Student: The target is a chorismate mutase from Alphaproteobacteria: MSLSQSDTASGATPMPDTCQSMTDVRAGVDALDARLVDLLATRFAYMRAAARIKPERGHVRDERRKAEVIANAKARAEALGLPADAIAAIWDSLVETSIAYELDHWDRRRQD

The starting design is a 73-residue minibinder: QSKMSPEVRRAKMRAVEAMARNYPKVKEAVREDVERRGGPGNEDAQFMAWMIMRLFMLIMAVLLAILFNDDDD

In silico complex, binder last:
Amino acid sequence: MSLSQSDTASGATPMPDTCQSMTDVRAGVDALDARLVDLLATRFAYMRAAARIKPERGHVRDERRKAEVIANAKARAEALGLPADAIAAIWDSLVETSIAYELDHWDRRRQD
Amino acid sequence: QSKMSPEVRRAKMRAVEAMARNYPKVKEAVREDVERRGGPGNEDAQFMAWMIMRLFMLIMAVLLAILFNDDDD
Repeated sequence: MSLSQSDTASGATPMPDTCQSMTDVRAGVDALDARLVDLLATRFAYMRAAARIKPERGHVRDERRKAEVIANAKARAEALGLPADAIAAIWDSLVETSIAYELDHWDRRRQD
Repeated sequence: QSKMSPEVRRAKMRAVEAMARNYPKVKEAVREDVERRGGPGNEDAQFMAWMIMRLFMLIMAVLLAILFNDDDD
């Protein structure tokens, strides 16, 4: 959408295409980084839910599911024009951390 | 006194090892992506590579904090 003098920024995070200053860029990046951290926190809340639900300790590590999650992230990166092998490597680290976190919480929940 | 089982300790160390393995993988993958996009003179590709390295570092810092937070409950 082409912007006029009165059509800029709704007061929310500026979209990349509508940035008109480095102030806009910084505000957009700062807001996005906050959302990324929030999403990671939510993802780890799902790991706590999985730890609650899985009946067997051995179910925590699921290598087939790990490969699937990484492949999905890689395919999304390809579709978006991002460096897909870099995204896959980032996701490998995320998934391994998630497994360790889930296992720890699986144990903690069952120590009561 | 640690409440961590040996299996949890090994899983956390495997996650740290994955971070260590994945740093050079991300670095090489972004370098190769810049080459595919015309090399170091492509400033947009260089910026994307720089952004992804910063994202990796942000994510790794958060993941380390999560892994070693003994009071997270």

Where do they meet?

Tutor: Two binder helices lie across a mostly helical site. The first runs along charged target residues, including R57, R61, E63, E96 and D104. The second covers a more hydrophobic patch around target L40, F44, I90, L94 and Y101. All structures and binding effects here are computed rather than measured.

Student: Each round builds on the baseline, the best design so far. The first is L63H, on the binder's second helix, where leucine rests against target F44, L94 and T97. What happens?

Tutor: The mutant is expected to be a much weaker binder and is dropped. It cannot be placed reliably on the target, probably because polar histidine is poorly suited to these largely hydrophobic surroundings.

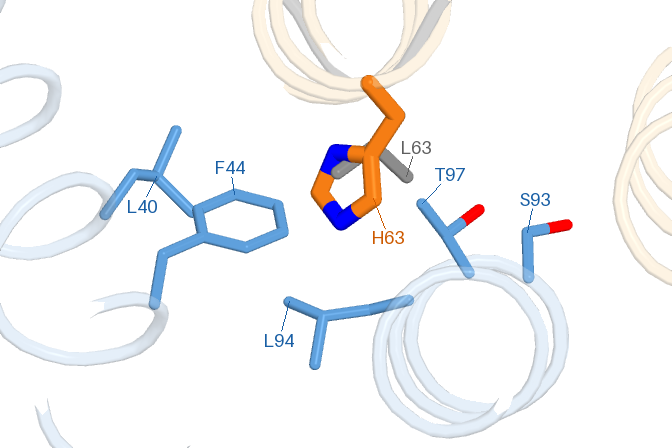
Binder L63H near target F44, L94 and T97, with the old side chain gray, the new one orange and target residues blue. Throughout, dashed lines are the polar contacts of just the one model drawn; only those that persist from model to model count as bonds in the text.

Student: On the first helix, binder V8 sits against target L103 and D104. What about V8S?

Tutor: It is computed to be unfavorable, so valine stays. Serine only grazes target L103, D104 and D107, and binder S5 loses its hydrogen bond to target R57. Valine's nonpolar bulk may help seat this end of the helix.

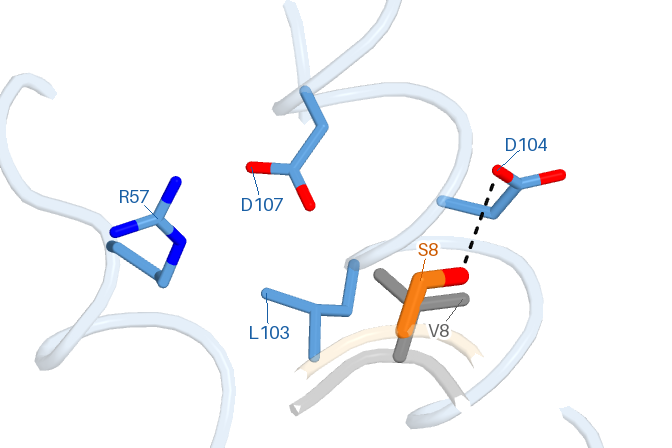
Binder V8S with target R57, L103, D104 and D107.

Student: A turn along, binder A11 touches target A100. How does A11E fare?

Tutor: It is computed to be roughly neutral, and the baseline stands. Glutamate forms a salt bridge with target R61 and touches A100 and L103, but it also approaches the target's negative E96, against which binder R14 stops packing. Gains and costs may cancel.

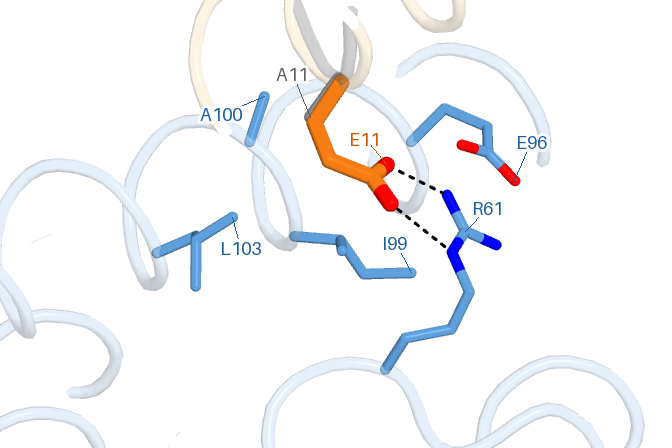
Binder A11E with target R61, E96, A100 and L103.

Student: Binder I66, on the second helix, contacts target F44 and Y101. What does I66Y do?

Tutor: It is expected to help, and it joins the baseline. Tyrosine has the same two partners. Both are aromatic, so a broad ring plausibly fits against them better than a branched chain does.

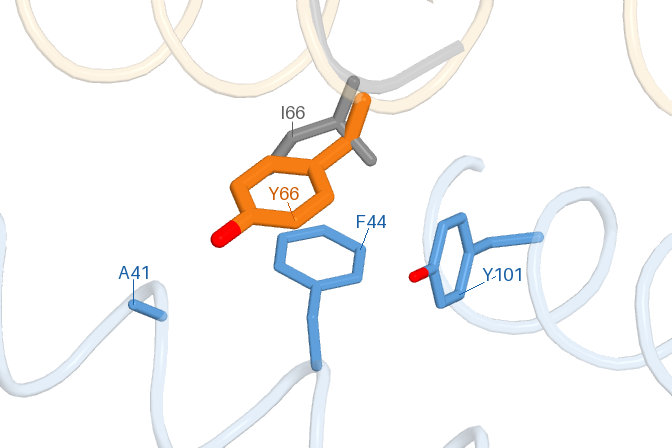
Binder I66Y with target A41, F44 and Y101.

Student: Next come L67Y and D70R together. Binder L67 leans on target T97, while D70, in the binder's tail, just brushes target R108.

Tutor: The pair is expected to hurt badly and is discarded. No dependable bound arrangement emerges. Tyrosine might crowd target T97, or arginine might repel target R108, but the two effects cannot be separated.

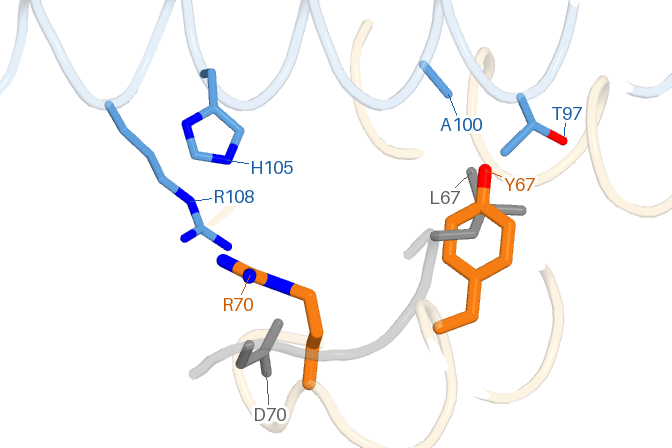
Binder L67Y and D70R with target T97, A100, H105 and R108.

Student: And A15L? That first-helix alanine lies against target E96 and T97.

Tutor: It is computed to be strongly unfavorable, so alanine remains. The complex is too uncertain to describe new contacts. The helix probably sits so close here that a methyl group fits and leucine does not.

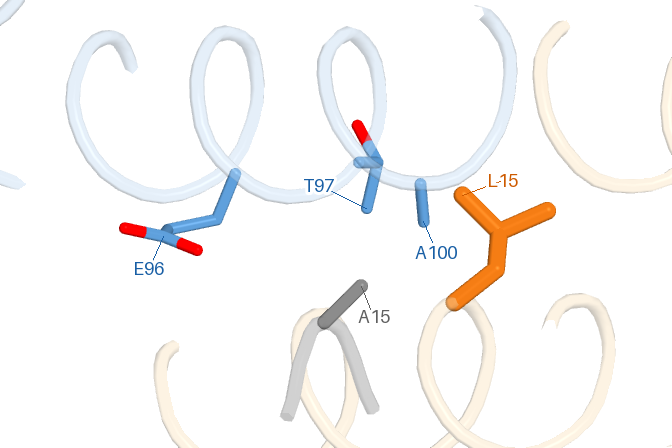
Binder A15L with target E96, T97 and A100.

Student: A11E comes up again, now with binder Y66 in place. The alanine still touches target A100. What is predicted?

Tutor: This time the design is expected to be a stronger binder, and E11 is kept. It again pairs with target R61, touches A100 and L103, and sits near E96. Elsewhere, the backbone of binder N69 gains a hydrogen bond to target R108. The salt bridge may contribute, but the local contacts do not explain why the two rounds differ.

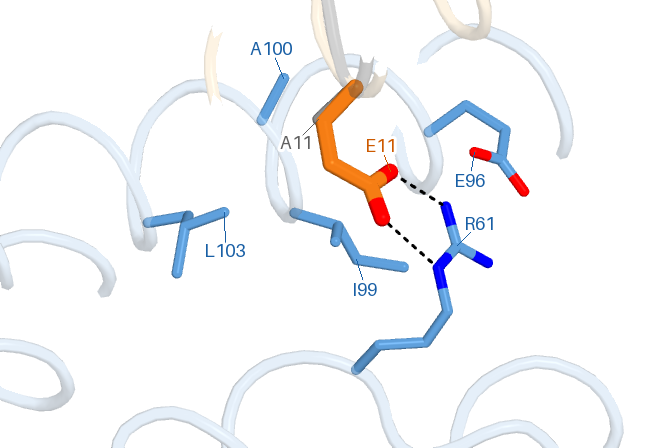
Binder A11E with target R61, E96, I99, A100 and L103.

Student: Binder R37, late in the first helix, hydrogen-bonds to the backbone of target G81. What follows from R37F?

Tutor: It is expected to hurt and is not kept. Phenylalanine finds no lasting partner on the target. Its side chain cannot donate a hydrogen bond, so the binder likely loses a tether to that loop.

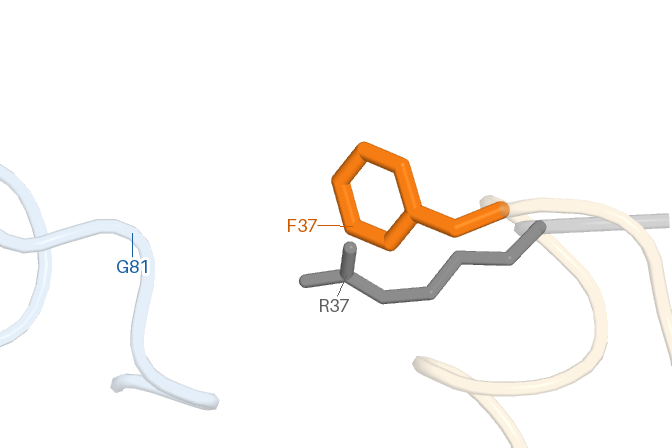
Binder R37F with target G81.

Student: What about A45D, on the second helix, where alanine has no consistent contact with the target?

Tutor: It is computed to be highly unfavorable, leaving the baseline unchanged. Aspartate makes no consistent contact either, though binder M48 loses its packing against target P83. The contacts hardly explain so large an effect; perhaps aspartate, a poor helix former, disturbs the binder's own structure.

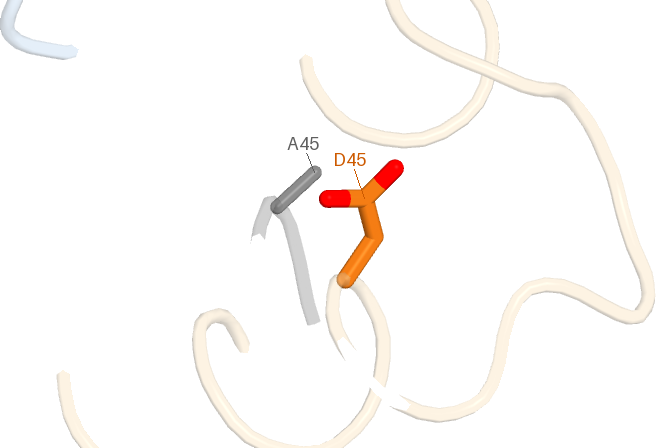
Binder A45D, with no target residue close enough to be drawn.

Student: Binder V8 still rests on target L103 and D104. How does V8R compare?

Tutor: A much weaker binder is expected, so valine is retained. Arginine makes salt bridges with target D104 and D107 but comes near the target's positive R57, and binder K12 stops packing against D104. Repulsion and crowding may outweigh the new pairs. Taken with serine, this suggests a preference for something compact and nonpolar.

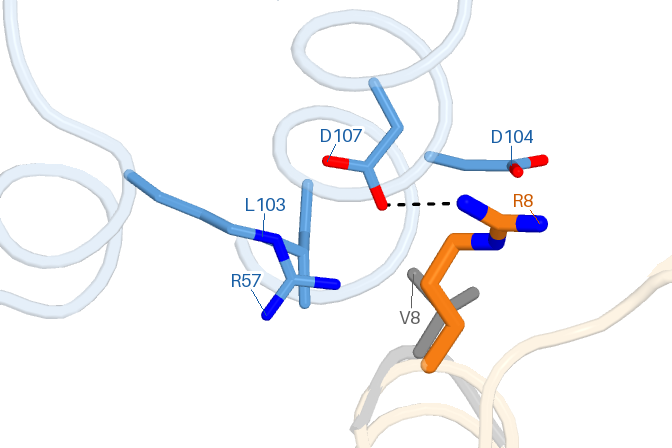
Binder V8R with target R57, L103, D104 and D107.

Student: Now E7M with R14D, both on the first helix. Binder E7 touches target L103 and pairs with R57. Binder R14 forms salt bridges with target E63 and E96, while lying against R61 and near K66.

Tutor: Together they are expected to hurt greatly, and neither is kept. Methionine still touches target R57 and L103 but has no salt bridge, and aspartate no longer engages the target. Lost charge pairing is a likely cause, though each mutation's share is unknown.

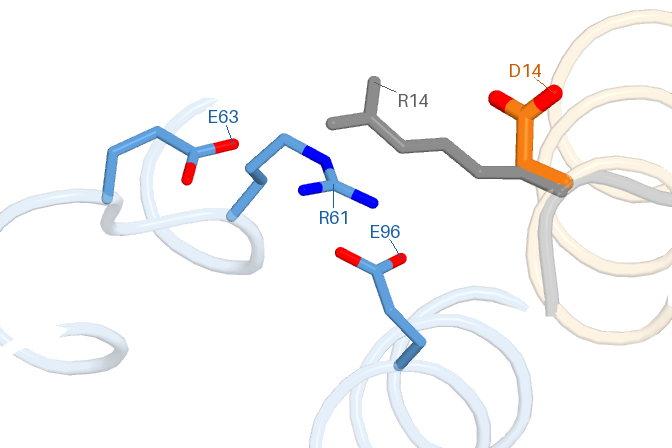
Binder R14D with target R61, E63 and E96.

Student: What if R14Q replaces that same bridging arginine, alongside M60H, where the second helix's methionine contacts target S93?

Tutor: That combination is computed to be very unfavorable and is set aside. Histidine hydrogen-bonds to target S93, but glutamine only skims target R61 and E96. Both rounds that replace binder R14 remove its salt bridges, which suggests they matter, although neither isolates it.

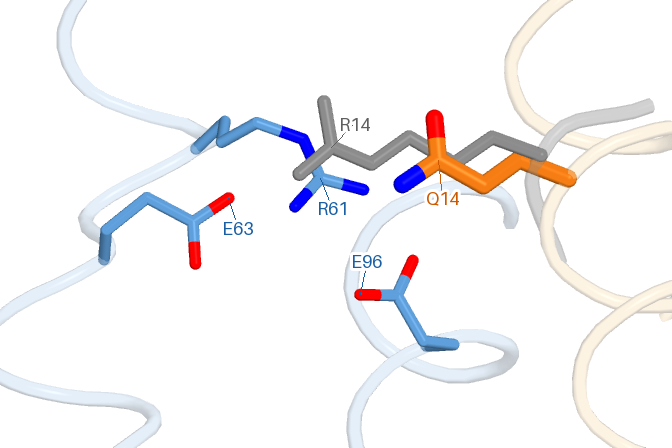
Binder R14Q with target R61, E63 and E96.

Student: Then V8W and A18K, on the first helix. The valine meets target L103 and D104, and the alanine meets target E96.

Tutor: This design is expected to be a far weaker binder, so the baseline holds. Tryptophan keeps valine's partners, and lysine pairs with target D92 while approaching the target's positive K66. Meanwhile, binder R14 loses its salt bridge to target E63 and its packing against R61 and E96. Either larger side chain could be displacing the helix.

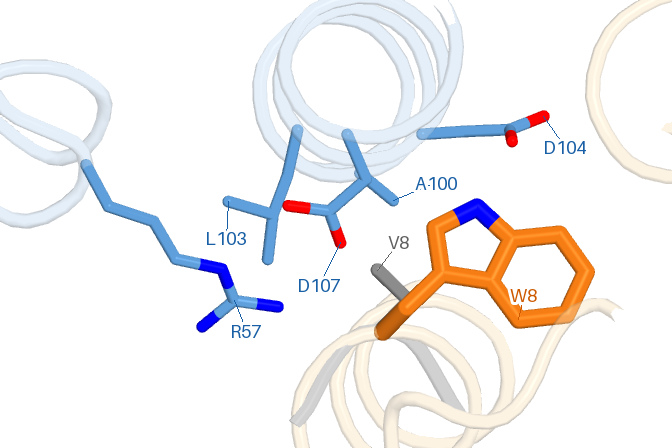
Binder V8W with target R57, A100, L103 and D104.

Student: How about D44E with L67F, on the second helix? Binder D44 has no regular target partner, and L67 touches target T97.

Tutor: They are expected to hurt severely and are dropped. Glutamate remains unengaged. Phenylalanine reaches target T97 and A100, but binder V26 loses contact with target A86, and binder I59 with target I90. As with tyrosine, a ring at binder position 67 may be too bulky, though both came with a second mutation.

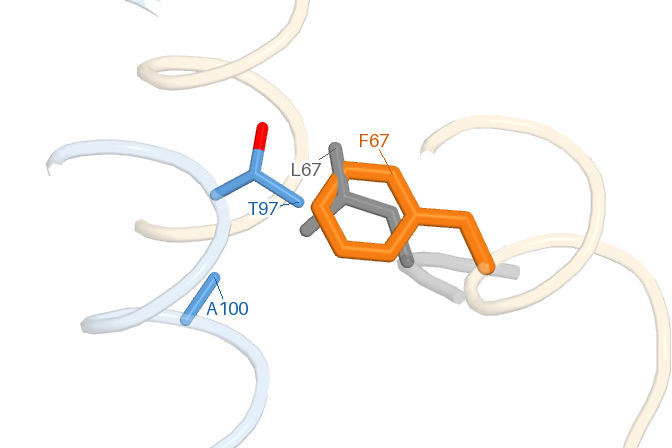
Binder L67F with target T97 and A100.

Student: Next are L63M and D72N. In this baseline, binder L63 contacts target F44, S93, L94 and T97, while D72 in the tail has no stable partner.

Tutor: The pair is computed to be favorable and enters the baseline. Methionine keeps target S93, L94 and T97 but not F44, and asparagine lightly touches target R108. Binder A18 gains a backbone hydrogen bond to target S93, and binder V26 meets target A89 and I90, though binder I59, M60 and N69 lose contacts. Flexible, nonpolar methionine may let the helices settle differently, but neither mutation can take the credit alone.

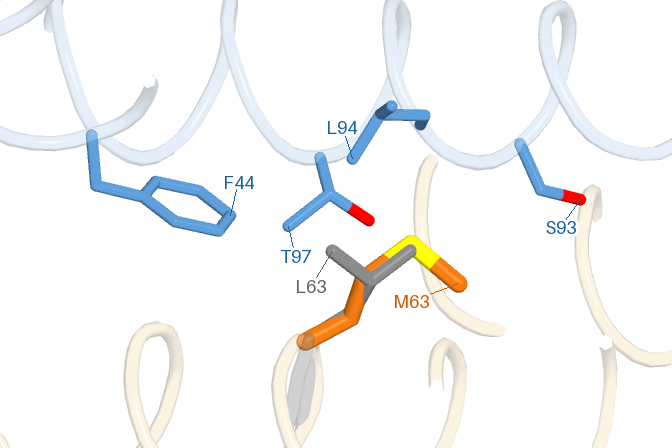
Binder L63M with target F44, S93, L94 and T97.

Student: Binder F56, on the second helix, lies against target I90 and S93. What does F56V do?

Tutor: It is expected to give a weaker binder, so phenylalanine stays. Valine reaches only target I90. Binder I59 regains that residue, but binder V26 loses target A89 and I90, and binder D70 loses a salt bridge to target R108. The smaller side chain probably leaves this space underfilled.

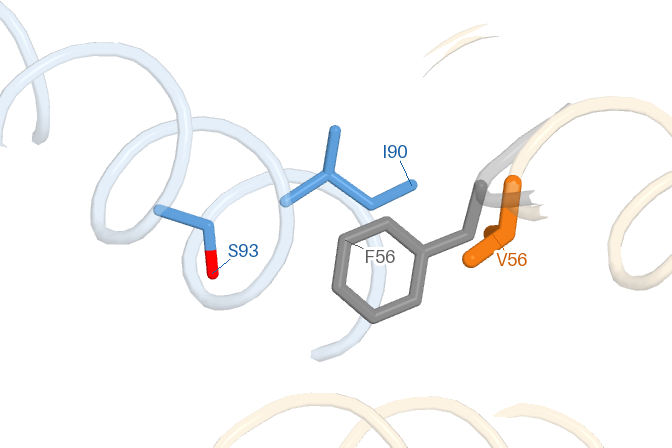
Binder F56V with target I90 and S93.

Student: Which design comes out best overall?

Tutor: The one carrying A11E, L63M, I66Y and D72N: QSKMSPEVRREKMRAVEAMARNYPKVKEAVREDVERRGGPGNEDAQFMAWMIMRLFMLIMAVMLAYLFNDDND

It is expected to be a much stronger binder than the starting design, and its interface is predicted with confidence.

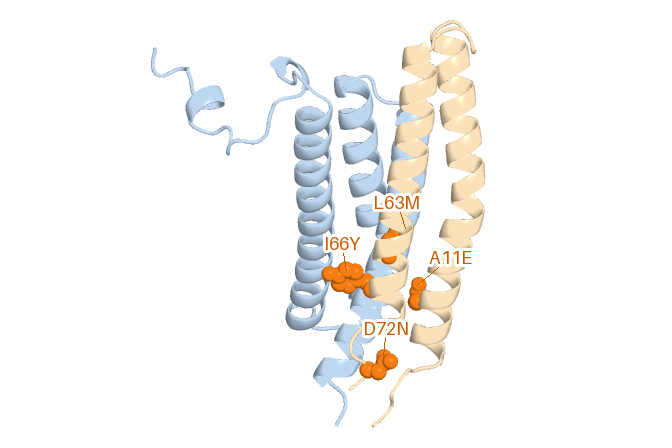
The whole final complex, with the target pale blue, the binder pale orange and side chains that differ from the start as orange spheres.

Student: So what does this target want from a binder?

Tutor: On the binder's second helix, the predictions favor a large hydrophobic residue at 56, a nonpolar chain such as methionine or leucine at 63, and tyrosine at 66 against target F44 and Y101. On the first, they favor compact valine at 8, small alanine at 15, and arginine at 37 reaching the target backbone. Glutamate at 11, facing target R61, is favored once binder Y66 is present. Paired mutations suggest, less firmly, keeping binder R14 for target E63 and E96, and leucine over a ring at binder position 67.

They argue against histidine at binder position 63, extra bulk at 15, serine or arginine at 8, shrinking 56, and aspartate at 45, even though it lies off the interface. A new salt bridge is no guarantee of a predicted gain, especially when it brings like charges together or disturbs neighboring contacts.